# Designing a minibinder for a DJ-1/PfpI family protein from Pseudomonas viridiflava

Target: SLHKLDLLVVCGGYRTALKADTGLNDLLQAAAEQSVMLAGLWNGAWFLGSAGLLDGYRCALHPEHRPALAEICRDAQATSEAFVIDRDRLTASSPAGAFHMALEWIGSLHGKA

Starting binder: MRLSIKVEKKDGEVFINLEYEDGETVVKIRIIASPDDDPEQLQEIIELALELAKRYAEEKKKESSS

Structure prediction before any mutation:
Amino acid sequence: SLHKLDLLVVCGGYRTALKADTGLNDLLQAAAEQSVMLAGLWNGAWFLGSAGLLDGYRCALHPEHRPALAEICRDAQATSEAFVIDRDRLTASSPAGAFHMALEWIGSLHGKA
Amino acid sequence: MRLSIKVEKKDGEVFINLEYEDGETVVKIRIIASPDDDPEQLQEIIELALELAKRYAEEKKKESSS
């Protein structure tokens, strides 16, 4: 559709302070309500969790920030994996992880077509 | 193939709106980043988003044929 994204990516960067942001949370929640695929790169999983969008999901997050995610989203399962694809959430803890995430996702769909 | 990238700064966020076209297939990706992010890191994110868009477009083409 004219207004539907195929993918929304949240990037935190190494130096971004992890602070709740109501405006960002509203944007992410609206995208999820429209069934937009959501990706979090590096610290992006923390922002997805801050918006309440990782409850019951497995995810990848930079190791330095995993305790911070646990404080705000007890039902997210932060893993040590470089990337995680869990239903309609894609997370990667590093640039290399994001690249492998893309390869894994496309590889699984190629086999089914 | 056509690529369109539009950068907007709004409400303390940086929005990078990427539209990738390959034939009839269109992929729209939005990246939300912080103005505090290192410019080199933002460049890496854009390059990764381009790879994701290309690969997702290939996946969408396969879905249309199945």

The site centers on a target strand, L7 to C11, flanked by helices bearing L24, L27 and P95 to L103, and by loops bearing D6, W42 and W105. The 66-residue binder pairs its third strand with the target strand and lays its helix alongside.

All structures and binding outcomes here are computed, not measured. Each variant adds swaps to the incumbent, the best binder so far, and is compared with it.

## Variant 1

Q: Binder A33 grazes target C11, and binder I45 packs against target C11 and W42. Can the A33->Y, I45->V variant out-bind the starting design?

A: No, it is predicted to fall short. Y33 rests on target C11, while V45 trades target W42 for L41. The tyrosine may crowd this corner, but either swap could be responsible.

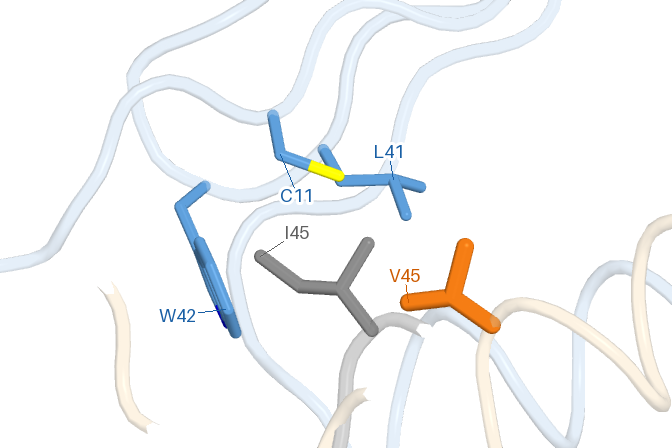
I45->V near target C11, L41 and W42, with the old side chain gray, the new one orange and target residues blue. Throughout, dashed lines are the polar contacts of just the one model drawn; some don't hold up in repeat predictions, and the text doesn't count them.

## Variant 2

Q: Binder K28 touches target L5 and makes backbone hydrogen bonds with D6 and L7. Binder K60 forms a salt bridge with target D6. What happens to binding with K28->P and K60->H?

A: Predicted binding deteriorates sharply, and the binder cannot be placed reliably. Proline lacks a backbone NH and distorts strands, so it likely disrupts the pairing. Histidine, short and mostly neutral, is also a poor substitute in a salt bridge.

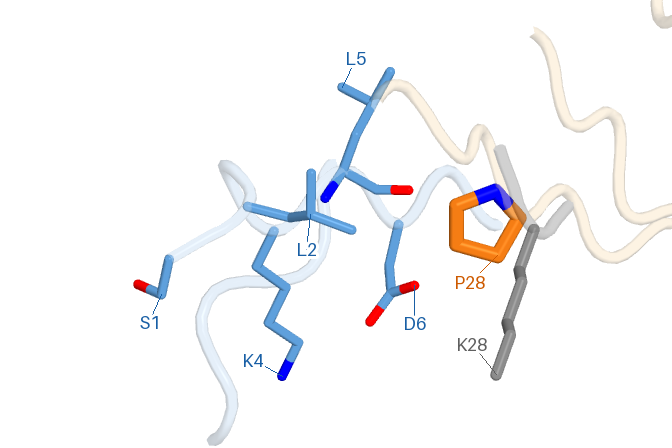
K28->P near target K4, L5 and D6.

## Variant 3

Q: Binder R30 lies against target L5 and L8 and pairs with the L7 and V9 backbone. Binder Q41 touches target W42. Is binding preserved with R30->Q and Q41->E?

A: Yes, essentially preserved in the prediction, so the incumbent stays. Q30 keeps the same contacts, suggesting that they need no positive charge. E41 only brushes target W42, while gains elsewhere, including a salt bridge from binder E13 to target R15, may compensate.

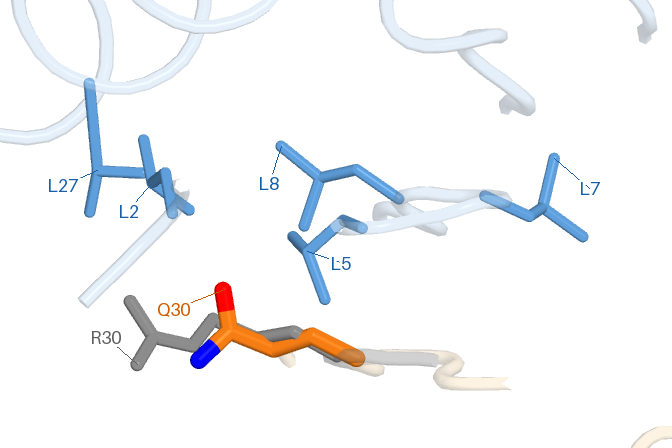
R30->Q near target L5, L7 and L8.

## Variant 4

Q: Binder I29 packs against target L7, and binder E44 grazes target P95. Can the I29->H, E44->R variant out-bind the incumbent?

A: No, it is predicted to fall far short, with no dependable bound structure. A polar histidine plausibly suits target L7 much less than a hydrophobic, strand-favoring isoleucine, though the charge reversal at 44 may contribute.

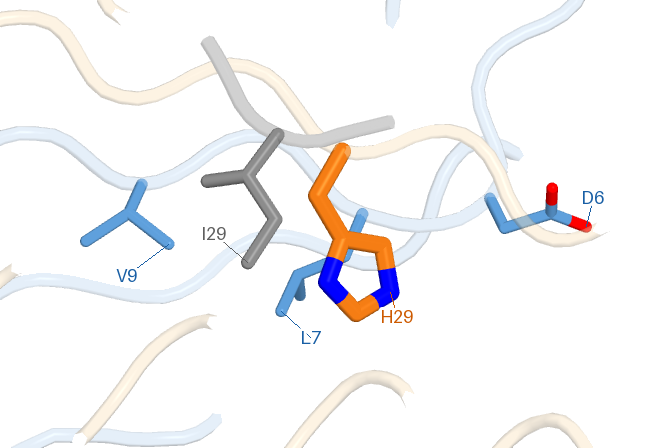
I29->H near target D6, L7 and V9.

## Variant 5

Q: Binder A33 lightly touches target C11, and binder R55 leans on target I106. What happens to binding with A33->R and R55->Q?

A: Binding probably deteriorates, by the prediction. Both new residues keep the old contacts, but binder F15 loses target L27, which binder I32 picks up, and binder Q41 loses target W42. The binder may sit less well, although the cause is unclear.

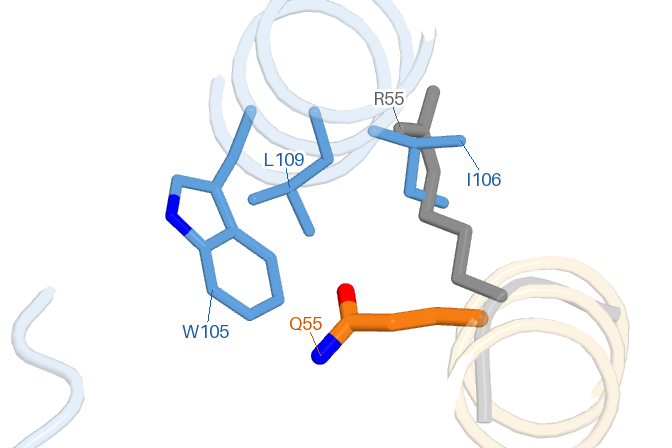
R55->Q near target W105, I106 and L109, with the old binder laid onto the new pose.

## Variant 6

Q: Binder E13 sits close to the negatively charged target D21, and binder R55 touches target I106. Is binding preserved with E13->N and R55->W?

A: It is predicted to be preserved and improved, and both swaps carry forward. N13 makes no lasting contact, and W55 still meets target I106. Neutral asparagine may relieve repulsion, while tryptophan offers more hydrophobic surface. Their effects cannot be separated here.

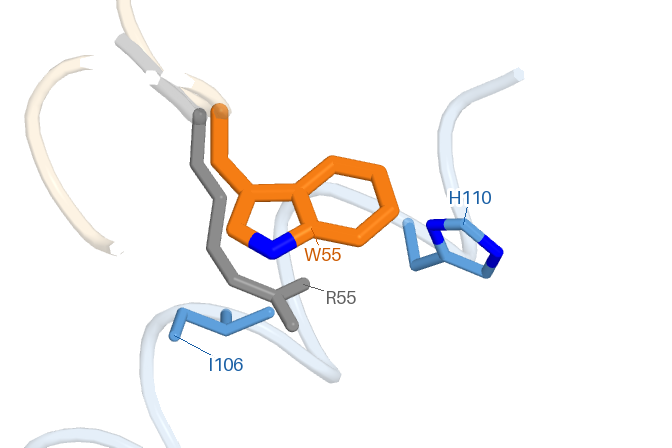
R55->W near target I106 and H110, with the old binder laid onto the new pose.

## Variant 7

Q: Binder R30 pairs with the target strand and touches L5 and L8. Binder Y56 rests on target D6, and binder E59 currently has no stable partner. Can R30->Q, Y56->M and E59->Q together out-bind the incumbent?

A: Yes, the prediction says they can, and all three are kept. Q30 retains its contacts, M56 adds target W105, and Q59 reaches target L109. Since R30->Q appeared in an earlier tie, the helix swaps are the likelier cause, perhaps because flexible methionine fits well against tryptophan.

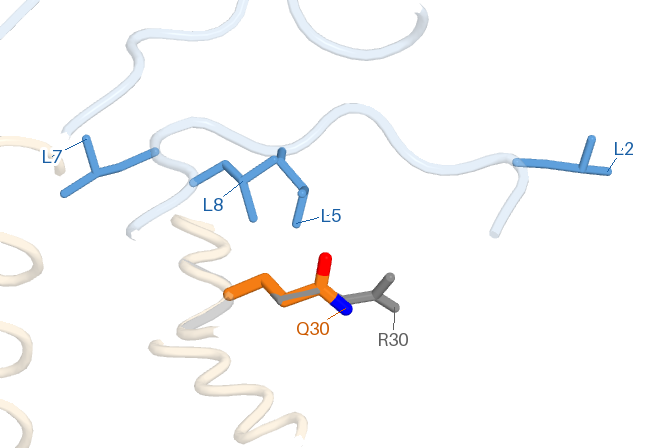
R30->Q near target L2, L5, L7 and L8.

## Variant 8

Q: Binder I32 pairs with the backbone of target V9 and C11 and touches L8 and L24. Binder I45 now meets target C11 and L41, and binder W55 meets target I106 and H110. What happens with I32->V, I45->A and W55->R?

A: Modelled binding improves, making this the incumbent. V32 keeps the pairing and packs against target V10, L24 and L27. A45 touches target W42, and R55 keeps I106. Binder E44 and L48 gain target P95 and L41, respectively, so smaller side chains may let the surfaces settle together. Tryptophan at 55 appears dispensable.

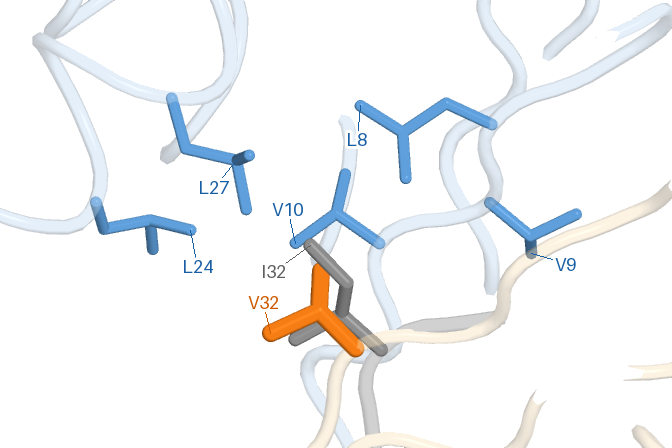
I32->V near target V10, L24 and L27.

## Variant 9

Q: Binder S34 has no steady partner, binder D37 hydrogen-bonds to the target G13 backbone, and binder L48 packs against target L41 and A98. Is binding preserved with S34->D, D37->E and L48->Q?

A: No, predicted binding is reduced. D34 touches target T16, and E37 adds C11 and a hydrogen bond to T16. Q48 trades target L41 for F99, bonding to its backbone, while binder A45 loses target W42. The new bonds may not repay the cost of putting a polar amide in a hydrophobic patch.

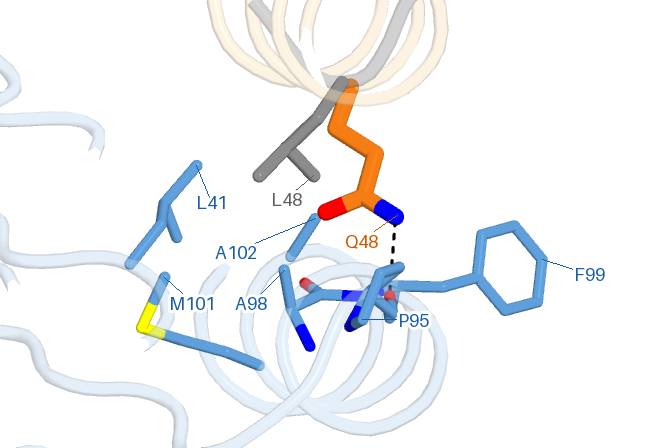
L48->Q near target L41, A98 and F99.

## Variant 10

Q: Binder I31 touches target V9, binder V32 packs against target V10, L24 and L27, and binder A33 skims target C11. Can the I31->L, V32->L, A33->G variant out-bind the incumbent?

A: No, it falls short in the prediction. L31 adds target C11. L32 keeps the backbone pairing but trades target V10 and L24 for L8, G33 still skims C11, and binder D37 loses its bond to target G13. All three replacements favor strands less, which may loosen this segment.

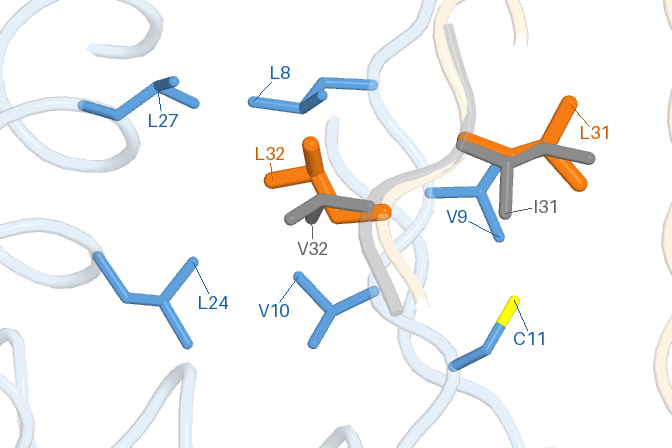
V32->L and I31->L near target L8, V9, C11 and L27.

## Variant 11

Q: Binder K60 forms a salt bridge with target D6, and binder K62 touches target H110. What happens with K60->R and K62->Y?

A: Computed binding stays about level, and neither swap is kept. R60 maintains the bridge, while Y62 has no steady partner. Either positive side chain seems to serve at 60, and the H110 contact looks expendable.

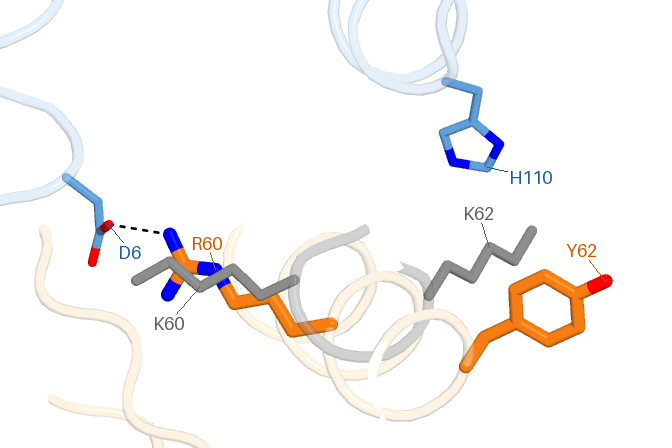
K60->R and K62->Y near target D6 and H110.

## Variant 12

Q: Binder K28 touches target L5 and pairs with D6 and L7. Binder L48 packs against target L41 and A98. Is binding preserved with K28->R and L48->V?

A: Preserved and improved, the prediction indicates, so both swaps carry forward. R28 repeats the lysine's contacts, and V48 sits on target A98 and F99. Binder E51 and R55 gain target L103, and binder Q59 gains W105, although contacts with target W42 and I106 are lost. A compact hydrophobic residue at 48 may reseat the helix, but neither swap is tested alone.

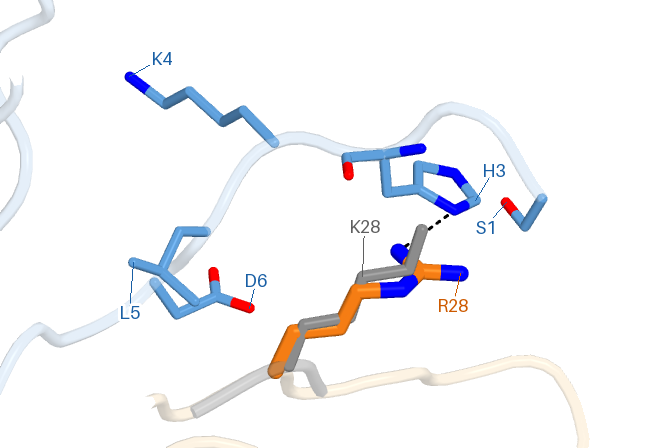
K28->R near target H3, L5 and D6.

## Variant 13

Q: Binder I29 packs against target L7, and binder D37 now only brushes target C11, G13 and R15. Can the I29->Y, D37->E variant out-bind the incumbent?

A: No, it is expected to bind less well. Y29 touches target D6 and L7, while E37 meets C11 and hydrogen-bonds to G13 and T16. However, binder V32, E51 and Q59 lose target L27, L103 and W105, respectively. As with histidine, a ring with a polar group may fit poorly at 29, though D37->E also recurs from an earlier setback.

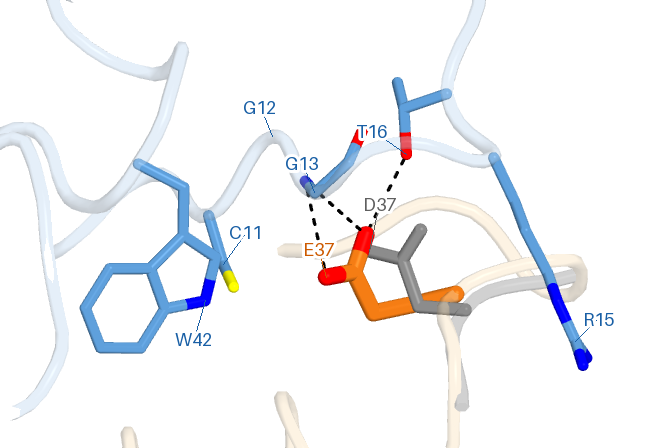
D37->E near target C11, G13 and T16.

## Variant 14

Q: Binder I5 has no stable target contact, binder D37 grazes target C11, G13 and R15, and binder E44 touches target P95. What happens with I5->V, D37->I and E44->D?

A: Binding is predicted to stay level, leaving the incumbent in place. V5 still has no partner, I37 rests on target G13, and D44 touches W42 and P95. Position 37 apparently does not require an acid.

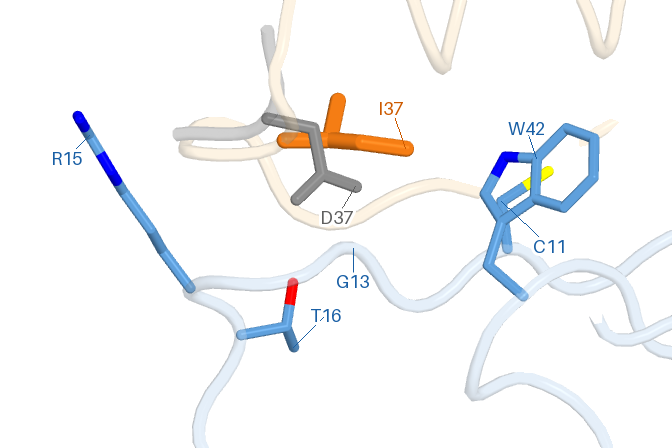
D37->I near target C11, G13 and R15.

## Variant 15

Q: Binder A45 lightly touches target C11, L41 and W42, and binder L52 packs against target L7, A102 and W105. Is binding preserved with A45->W and L52->V?

A: No, modelled binding is reduced. W45 spreads across target C11, L41, P95 and A98, while V52 trades L7 and A102 for I106. Binder V32 loses target V10 and L27, and binder V48 loses A98. Tryptophan may wedge the surfaces apart, and valine may be too short at 52.

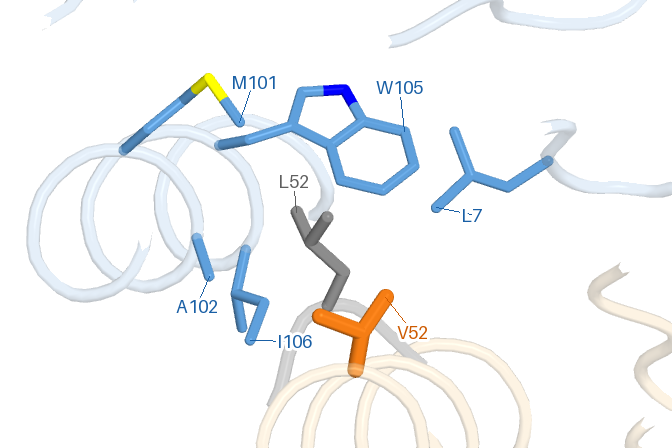
L52->V near target L7, A102, W105 and I106.

## Variant 16

Q: Binder I31 touches target V9, binder Q41 now rests on target Y14, and binder S65 has no steady partner. Can the I31->V, Q41->E, S65->A variant out-bind the incumbent?

A: No, the prediction is a tie, so the incumbent stays. V31 keeps target V9, E41 adds a hydrogen bond to the target Y14 backbone, and A65 remains unengaged. Binder V32 loses target V10 and L27, which may offset the new bond.

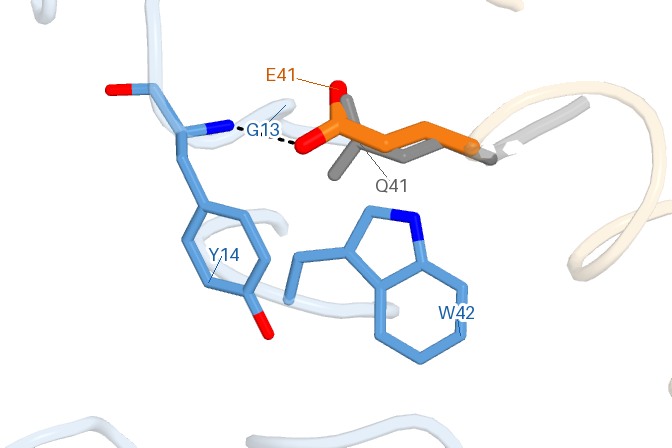
Q41->E near target G13, Y14 and W42.

## The final design

Variant 12 is the overall best, with a confidently modelled interface and far better predicted binding than the start. It carries E13->N, K28->R, R30->Q, I32->V, I45->A, L48->V, Y56->M and E59->Q, with position 55 back to arginine.

Final binder: MRLSIKVEKKDGNVFINLEYEDGETVVRIQIVASPDDDPEQLQEAIEVALELAKRMAEQKKKESSS

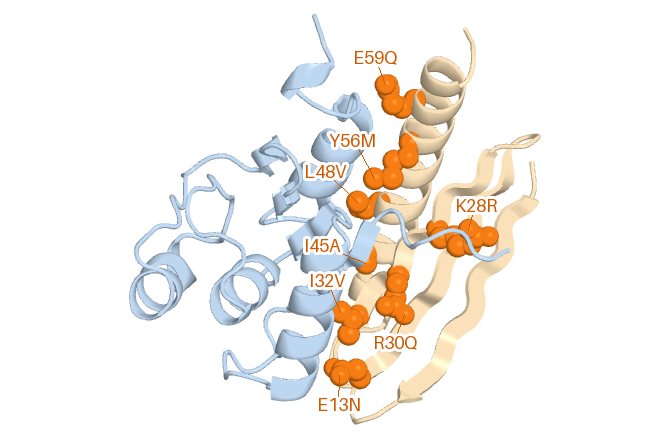
The whole final complex, with the target pale blue, the binder pale orange and side chains that differ from the start as orange spheres.

## What this target wants

Because the swaps come in groups, preferences at single positions are inferences. The predictions favor an unbroken strand whose binder positions 28, 30 and 32 pair with the target backbone from D6 to C11. Lysine or arginine serves at 28, and arginine or glutamine at 30. Branched hydrophobic residues suit the rest: isoleucine at 29 against target L7, isoleucine or valine at 31 against V9, and valine at 32 against V10, L24 and L27.

On the binder helix, the predictions favor alanine at 45, valine at 48 against target A98 and F99, leucine at 52 against L7, A102 and W105, and methionine at 56 against L7 and W105. A positive charge at binder 60 complements target D6, and a neutral residue at binder 13 avoids repelling target D21.

The predictions argue against proline at binder 28, histidine or tyrosine at 29, replacing A33, glutamate at 37, tryptophan at 45 and glutamine at 48. Extra hydrogen bonds around the target's G13 to T16 loop bring no predicted gain in these variants, so intact strand pairing and snug hydrophobic packing appear to matter more.